Designing a minibinder against a Streptomyces SMI1/KNR4 family protein

A tryptophan on a helix beside an exposed strand edge is the landmark of this site on the target, an SMI1/KNR4 family protein from an unclassified Streptomyces. The structures here are models, and every effect on binding is a computed estimate that no experiment has checked.

Target sequence: MRELGAGELLDATGVVTLPEGGFWDWEVVHWTPAELRLRAGYDLTYHHELELILAGATLVRCPDMFHDPVFRAPSAAEGAAVAGWLGESPPLLIAFDADAGGAEPMPCLVAAEGIGGILLRGE

Starting binder sequence: MELTREERHKKAKERWLAILQAGDNPISADDVVFRPLENKDGNPLFEFIRPKSEEQKERLKKAFS

This is the structural model for those sequences.
Amino acid sequence: MRELGAGELLDATGVVTLPEGGFWDWEVVHWTPAELRLRAGYDLTYHHELELILAGATLVRCPDMFHDPVFRAPSAAEGAAVAGWLGESPPLLIAFDADAGGAEPMPCLVAAEGIGGILLRGE
Amino acid sequence: MELTREERHKKAKERWLAILQAGDNPISADDVVFRPLENKDGNPLFEFIRPKSEEQKERLKKAFS
């Protein structure tokens, strides 16, 4: 088990970068005032290999379960819209495109105060 | 048998409401503002915002109505 900080999880432009591994299955664990928690792994029916923790998440646009997220920078339009809705730019805005069925990936956003993670080594 | 668009959205909303209740200190459904969105195939993509004040909550409700 290894804790991951923002410096490990974000590149210089604020795009999420994951450790090496096949994190194909994703699901939302819970959303409380303290955090939005996601878990990921190759096959979540046995165990998960990564937890992603979005501290103080205030805006969540994503499916409850998804596959193969492709992390990207938010567009200027996405950033402006979120700042308008929240009344200020969030400290962190995470964007990704997720496979949750259908012909095209779903565009997803999470606005939060910070990001952390827990890397679990499976059997 | 395929679910209709309306059935898919209803089920997705129910799953998200359960997620809000899953933690030790859950977010009340009354404390979020919700906007139903969808992709090009009509599959649900919901957006939830947890406002920081009653003023922000009312502003968002008006913007999303």
């Amino acid at each position: 088990m290894r804790e991951l900080g923002a410096g490990e999880l974000l590149d210089a432009t604020g795009v999420v970068t994951l450790p090496e591994g096949g994190f194909w299955d994703w699901e939302v664990v819970h959303w409380t005032p303290a955090e939005l928690r996601l878990r990921a792994g190759y096959d979540l029916t046995y165990h998960h290999e990564l937890e992603l923790i979005l501290a103080g998440a205030t805006l969540v646009r994503c499916p409850d379960m998804f596959h193969d997220p492709v992390f990207r920078a938010p567009s200027a339009a996405e950033g402006a819209a979120v700042a308008g809705w929240l009344g200020e730019s969030p400290p962190l805005l995470i964007a990704f495109d997720a496979d949750a069925g259908g012909a095209e990936p779903m565009p997803c956003l999470v606005a939060a105060e910070g990001i952390g993670g827990i890397l679990l080594r499976g059997e | 048998m395929e679910l209709t668009r309306e059935e898919r959205h209803k089920k997705a909303k129910e799953r998200w409401l359960a997620i809000l209740q899953a933690g030790d200190n859950p977010i009340s459904a009354d404390d979020v503002v919700f906007r139903p969105l969808e992709n090009k195939d009509g599959n649900p993509l919901f957006e939830f915002i947890r406002p920081k004040s009653e003023e922000q909550k009312e502003r968002l409700k008006k913007a999303f109505s």

That tryptophan, W85, meets the binder's second helix and both of its strands. The binder's second strand runs along target T58 to C62, while its first helix lies over target V28, W31 and D64. The turn between the binder's strands reaches the target loop around G101 to E104.

Each mutant is compared with the baseline, the best design so far. Substitutions always refer to the binder.

1. N25E is the loop change and N43Y the strand change in the first mutant, N25->E + N43->Y. Binder N25 only grazes target T32 and P33, and N43 is similarly loose against target G101, G102 and M106. The pair is favored by the calculation and becomes the baseline. E25 now rests on P33, and Y43 covers the two glycines, whose exposed backbone can accommodate a flat ring. Binder N39 and F46 also gain hydrogen bonds to the target backbone. Either substitution could be responsible.

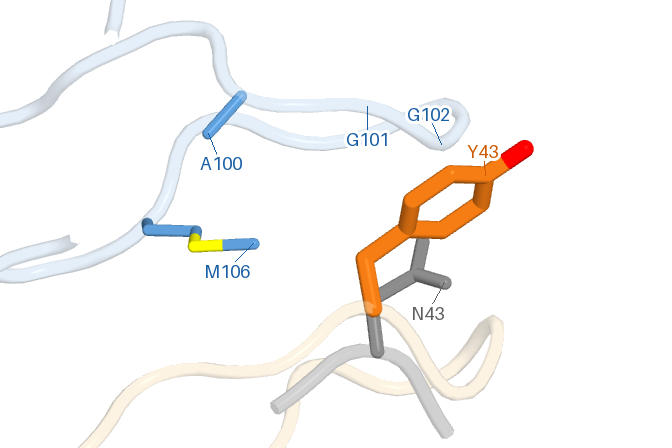
N43->Y near target G101, G102 and M106, with the old side chain gray, the new one orange and target residues blue. Only one of the repeated predictions is pictured each time, with dashes for its possible hydrogen bonds; the description keeps to bonds found in a majority of the models.

2. I19->F + F64->L alters both helices. Binder I19 touches target V28, H30 and D64, while F64 lies against target W85. This mutant is predicted to destabilize the complex strongly. F19 gains a backbone hydrogen bond with target W31 but gives up H30, and L64 has no persistent target contact. Losing an aromatic partner for W85 is a plausible cost, though it cannot be separated from the added bulk at 19.

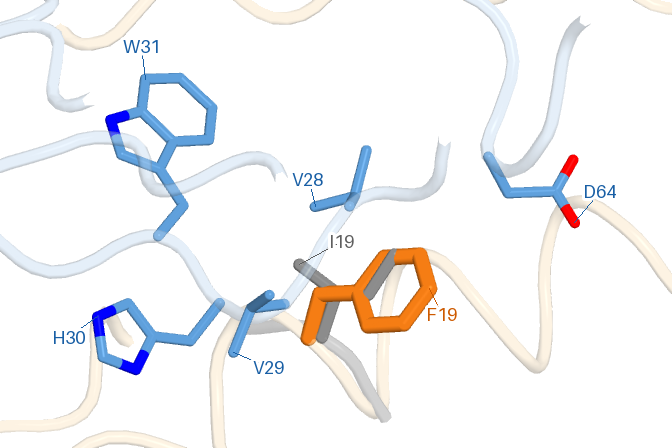
I19->F beside target V28, H30, W31 and D64.

3. E47->V replaces a second-strand glutamate that lies against target R61 and forms a salt bridge with it. The calculation finds essentially no difference, and the baseline stays. V47 touches R61 and target W85, while binder R35 moves away from the like charge of R61. Nonpolar contact and reduced repulsion may offset the missing salt bridge.

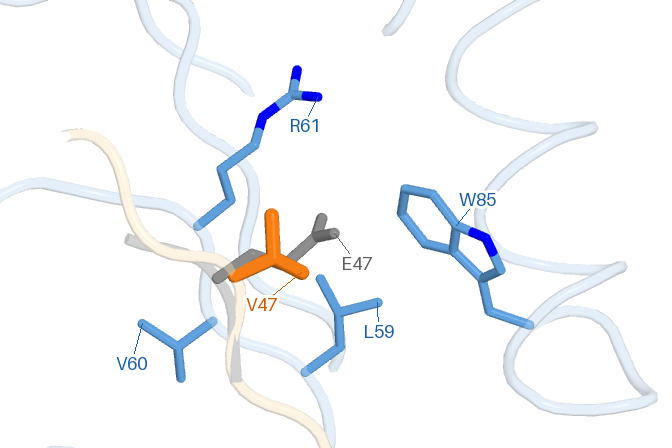
E47->V with target L59, R61 and W85.

4. N39->I changes a first-strand residue that hydrogen-bonds to the backbone of target G101 and touches M106. It is disfavored by the calculation. Isoleucine cannot make that side-chain bond and only brushes M106, while binder K40 loses its salt bridge to target E104. A small polar group probably helps seat the turn against this loop.

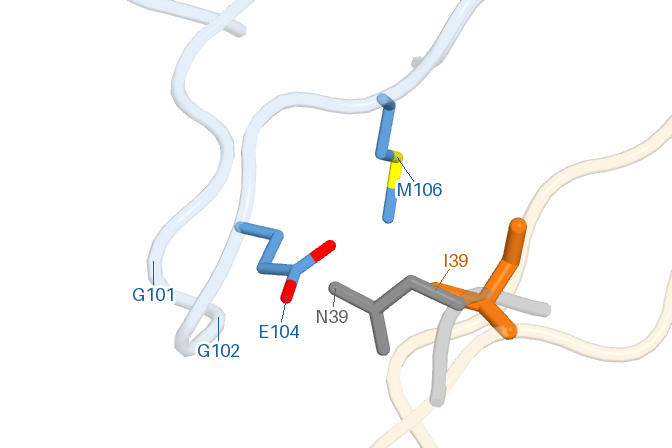
N39->I near target G101, E104 and M106.

5. In I19->L + F46->L, the binder's isoleucine starts against target V28, H30 and D64, and its phenylalanine shares a backbone hydrogen bond with target C62. The prediction is a less stable complex. L19 retains only V28, and L46 makes just glancing contact with the target strand. Leucine has the same backbone groups as phenylalanine, so the lost bond suggests a shift in how the strand sits. The blame cannot be divided.

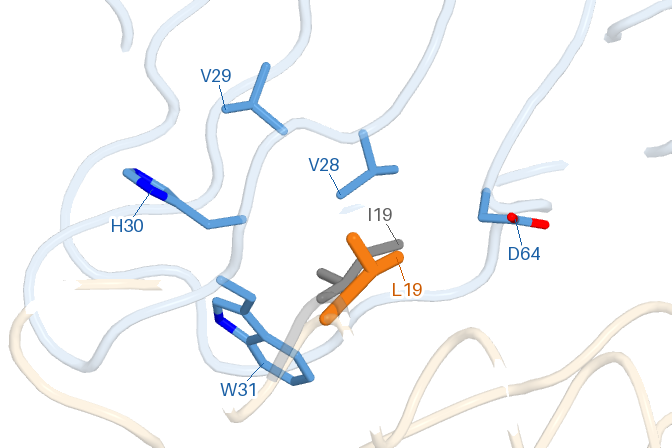
I19->L with target V28, H30 and D64.

6. A63->E lengthens a second-helix residue that has no consistent contact with the target. It is predicted to stabilize the complex and is carried forward. E63 hydrogen-bonds to target W85, presumably through the indole NH, and binder R59 gains bonds to the backbone of target G84 and W85. The glutamate seems to add a polar anchor at the rim of a hydrophobic contact.

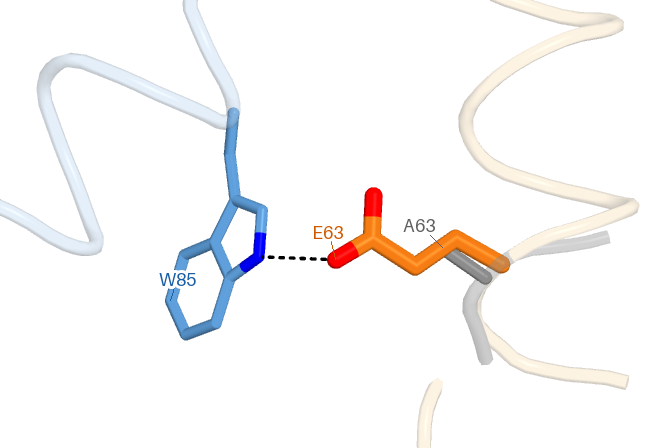
A63->E beside target W85.

7. E25->N restores the original loop residue in place of the glutamate resting on target P33. The calculation is indifferent, so E25 remains. N25 again only skims target T32 and P33, which suggests that this peripheral contact contributes little by itself.

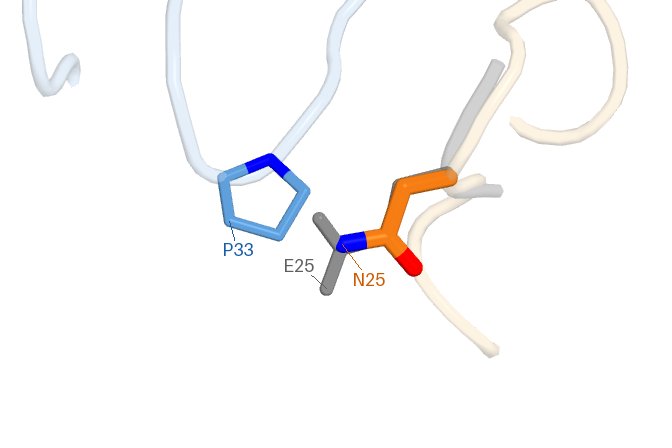
E25->N next to target P33.

8. R15->N + L60->Q replaces the binder arginine salt-bridged to target D64 and the leucine lying on target W85. The calculation disfavors it by a wide margin. N15 still hydrogen-bonds to D64, but without a complementary charge. Q60 trades contact with W85 for a bond to its backbone, and binder E63 loses its own bond to W85. Both regions may suffer, in unknown proportions.

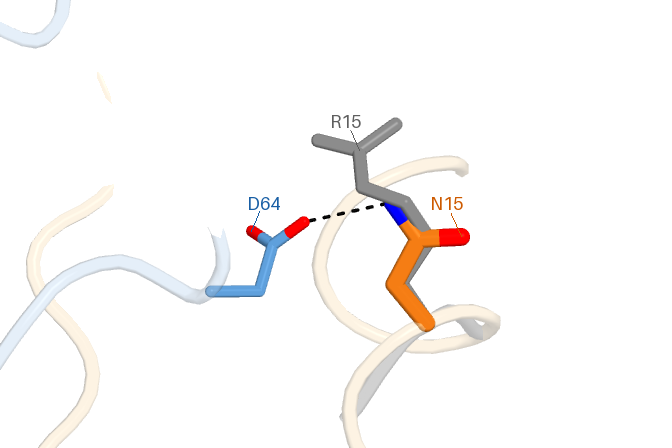
R15->N facing target D64.

9. W16->R + G23->H involves the first helix and the loop after it. Binder W16 spreads over target V28, V60 and C62 through D64, and hydrogen-bonds to the C62 backbone, while G23 is only marginally in contact with target H30 and T32. The pair is strongly disfavored by the calculation. The binder can no longer be placed reliably, so its contacts cannot be interpreted. Putting a charge on that largely nonpolar patch is the obvious suspect, but replacing glycine could also distort the loop.

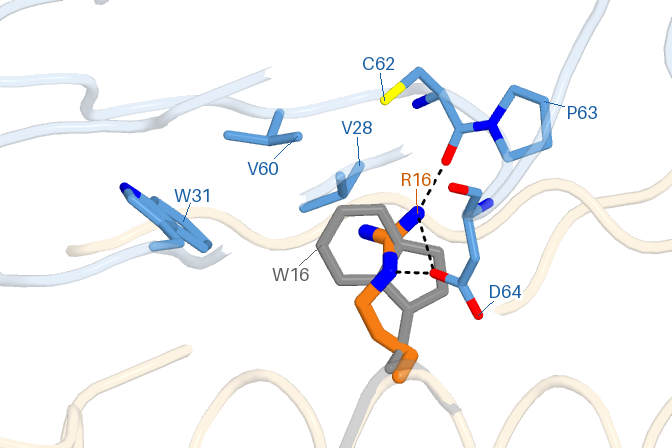
W16->R with target V28, V60, C62, P63 and D64.

10. R50->W acts on the second strand, where the arginine lies along target W31 and P33, hydrogen-bonds to the A57 backbone and pairs with T58. A large destabilization is predicted. W50 preserves the pairing and the contacts with W31 and P33 but loses the A57 bond, and binder I27 comes off P33. A rigid ring probably fits poorly where a flexible chain can both cover nonpolar surface and reach a carbonyl.

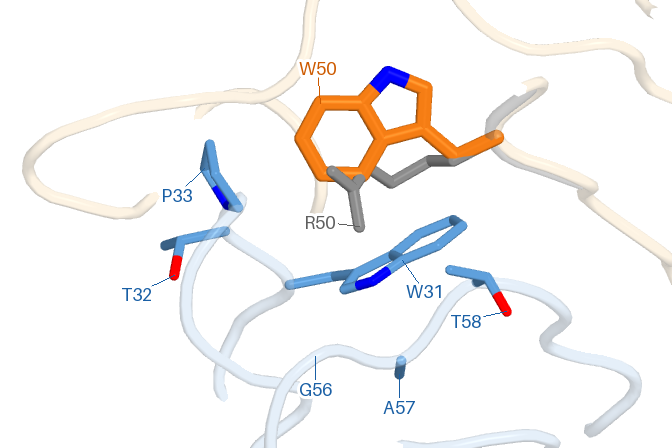
R50->W among target W31, P33, A57 and T58.

11. R15->I is a single change to the binder's salt-bridge partner for target D64. The calculation disfavors it. I15 still touches D64 but cannot balance its charge, and the backbone bond between binder F46 and target C62 disappears. Both replacements tried at 15 remove the positive charge, which is consistent with a useful role for the salt bridge.

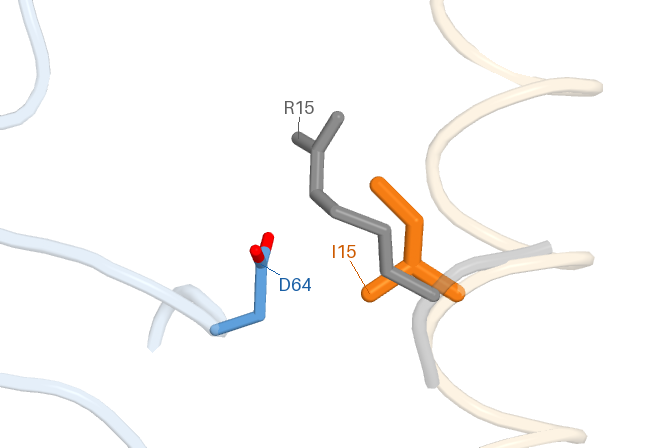
R15->I opposite target D64.

12. P36->V exchanges a first-strand proline that makes no lasting contact with the target. This mutant is favored by the calculation and becomes the baseline. V36 stays out of the interface too, but binder N39 and K40 gain hydrogen bonds to target E104. Valine suits a strand and restores the backbone NH that proline lacks, so the benefit may come indirectly, through a better-formed hairpin.

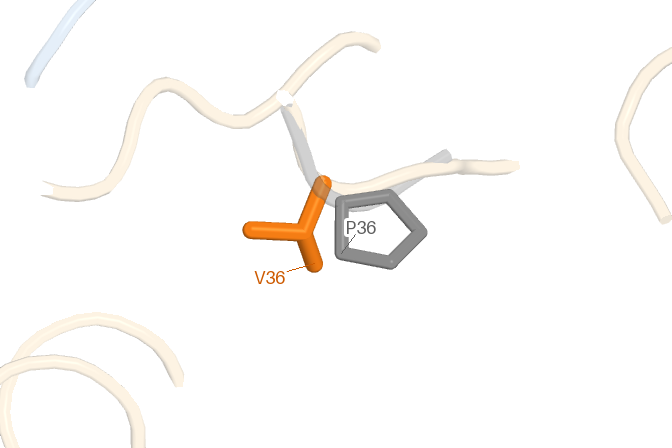
P36->V, with no target residue near enough to be drawn.

13. V32->W + Y43->N combines a binder loop valine that just brushes target W31 with the tyrosine covering target G101 and G102. The complex is predicted to be much less stable. W32 finds no regular target partner, N43 hydrogen-bonds to the G101 backbone, and the new bonds to target E104 vanish. The large ring might disturb the binder's own core, although this mutant alone cannot assign the cause.

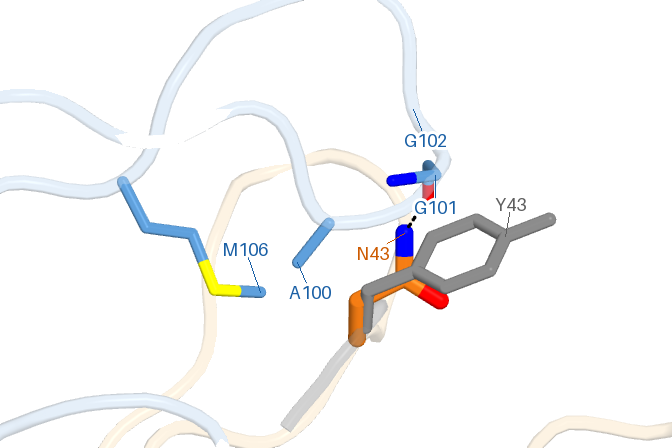
Y43->N near target G101, G102 and M106.

14. I27->P changes the binder loop residue that sits across target W31, T32 and P33. It is predicted to destabilize the complex. P27 no longer holds contact with the target, and binder W16 loses its bond to target C62. Proline probably both removes a useful hydrophobic side chain and restricts the loop's shape.

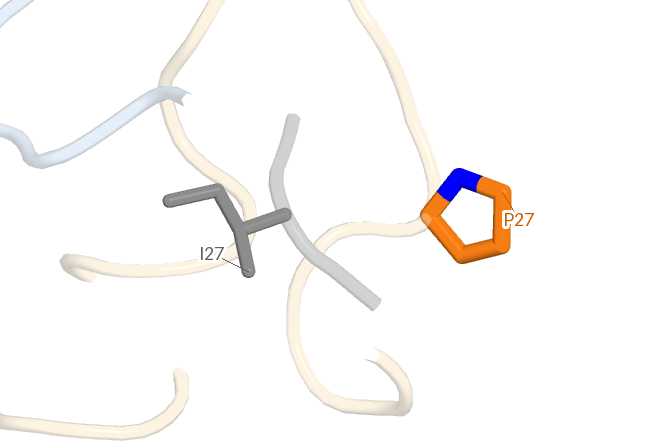
I27->P with the old binder overlaid on the new pose and no target residue close enough to draw.

15. Y43->N, now by itself, takes the ring away from target G101 and G102. Predicted stability is about unchanged, and Y43 is kept. N43 touches the loop only lightly, and binder N39 loses its contacts with target E104 while K40 gains a salt bridge there. This points to V32->W as the main liability in mutant 13. Since positions 25 and 43 each revert without clear cost, neither can claim the gain in mutant 1 alone.

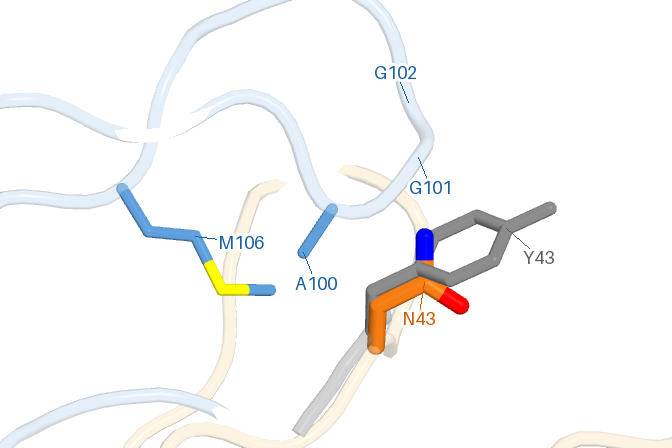
Y43->N alongside target G101, G102 and M106.

16. L45->I + F48->L modifies the second strand twice. Binder L45 contacts target R61, C62, P63, M106 and P107, while F48 lies on target W31 and pairs with V60. The combination is disfavored by the calculation. I45 misses P107, L48 keeps both partners, and binder W16 loses its hold on target P63 and its bond to C62. Side-chain shape appears to matter even when hydrophobicity is conserved, though either change could be at fault.

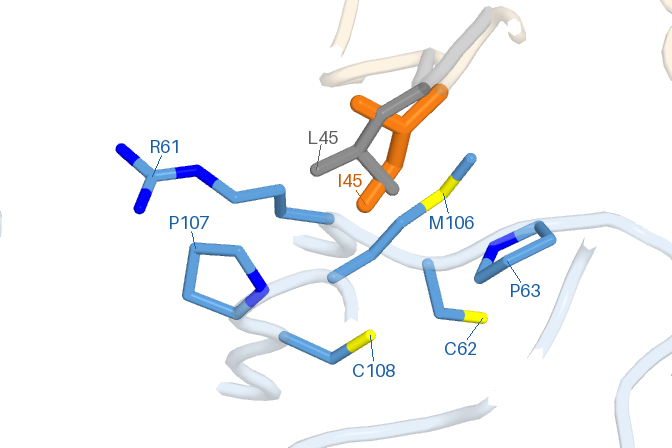
L45->I with target R61, C62, P63, M106 and P107.

17. I49->R puts a charge where the binder's isoleucine meets target L59 and W85. The modeled complex is destabilized. R49 still reaches both residues, but binder R35 loses contact with W85, and L37 with target R61. Arginine is probably a poor match for this nonpolar patch, especially with positive charges already nearby.

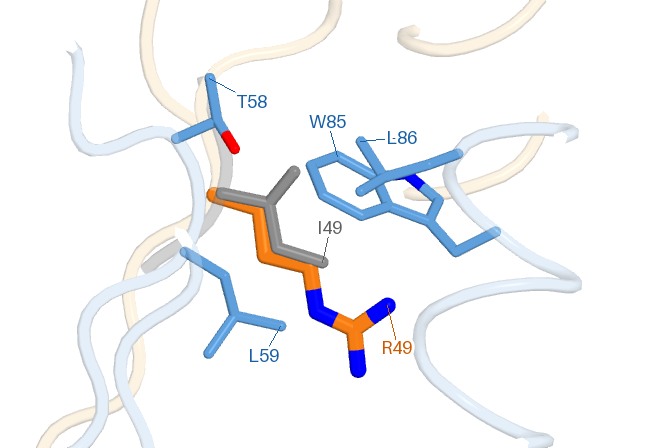
I49->R beside target L59 and W85.

18. Y43->T offers a short, branched side chain in place of the ring on target G101 and G102. The calculation prefers the baseline. T43 touches target M106 instead, and binder N39 loses its bond to G101. Because asparagine is tolerated, the missing ring is an insufficient explanation. Threonine's branching may suit the backbone next to the turn less well.

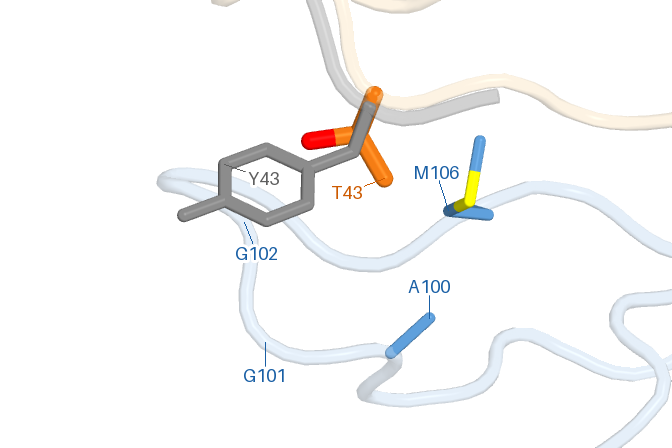
Y43->T near target G101, G102 and M106.

19. F48->V shrinks the binder side chain that lies on target W31, at a position paired with target V60. This is predicted to destabilize the complex severely. V48 retains both contacts, but binder W16 picks up W31 and leaves target P63 and D64. The first helix seems to shift toward the vacated space, suggesting that phenylalanine supports the neighboring interface as well as covering W31.

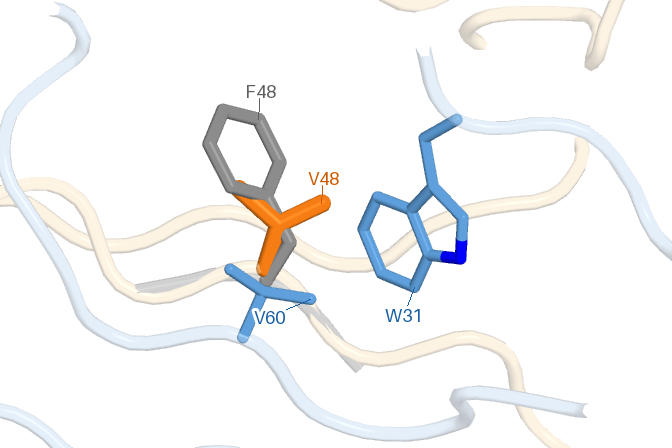
F48->V with target W31 and V60.

The best design overall is mutant 12, which carries N25->E + P36->V + N43->Y + A63->E. The calculation strongly favors it over the starting binder and models its interface with confidence.

Final binder sequence: MELTREERHKKAKERWLAILQAGDEPISADDVVFRVLENKDGYPLFEFIRPKSEEQKERLKKEFS

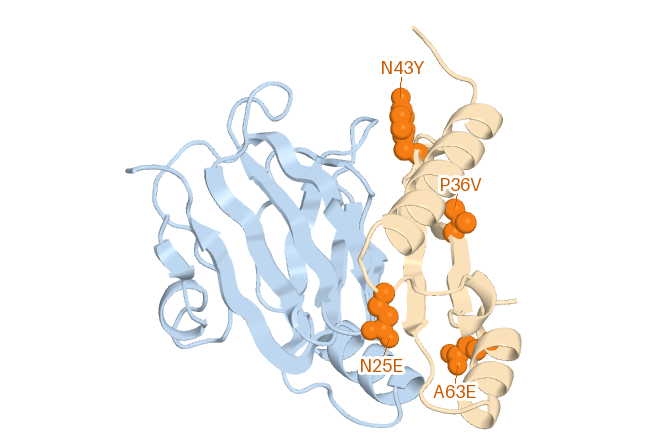
The final complex, with the target pale blue, the binder pale orange and side chains that differ from the start as orange spheres.

The predictions favor a binder that pairs its strand with target T58, V60 and C62 and covers the nonpolar surface on either side. Toward target W31, they favor a large aromatic at binder 48 and a hydrophobic residue at 27. W16 and I19 also look worth keeping, although they were changed only in pairs. Toward target W85, the preference is for a nonpolar residue at 49 and a hydrogen-bond acceptor such as glutamate at 63, with L60 and F64 supported less directly.

Around these patches, the favored binder has a positive charge at 15 for target D64, arginine at 50 to reach the A57 backbone, a small polar residue at 39 for the glycine-rich loop, and valine over proline at 36. Positions 25 and 47 tolerate the alternatives tried, and 43 accepts tyrosine or asparagine. The calculations argue against shrinking 48, putting a positive charge at 49, introducing proline at 27 or threonine at 43, and forcing tryptophan into 50 or, probably, 32.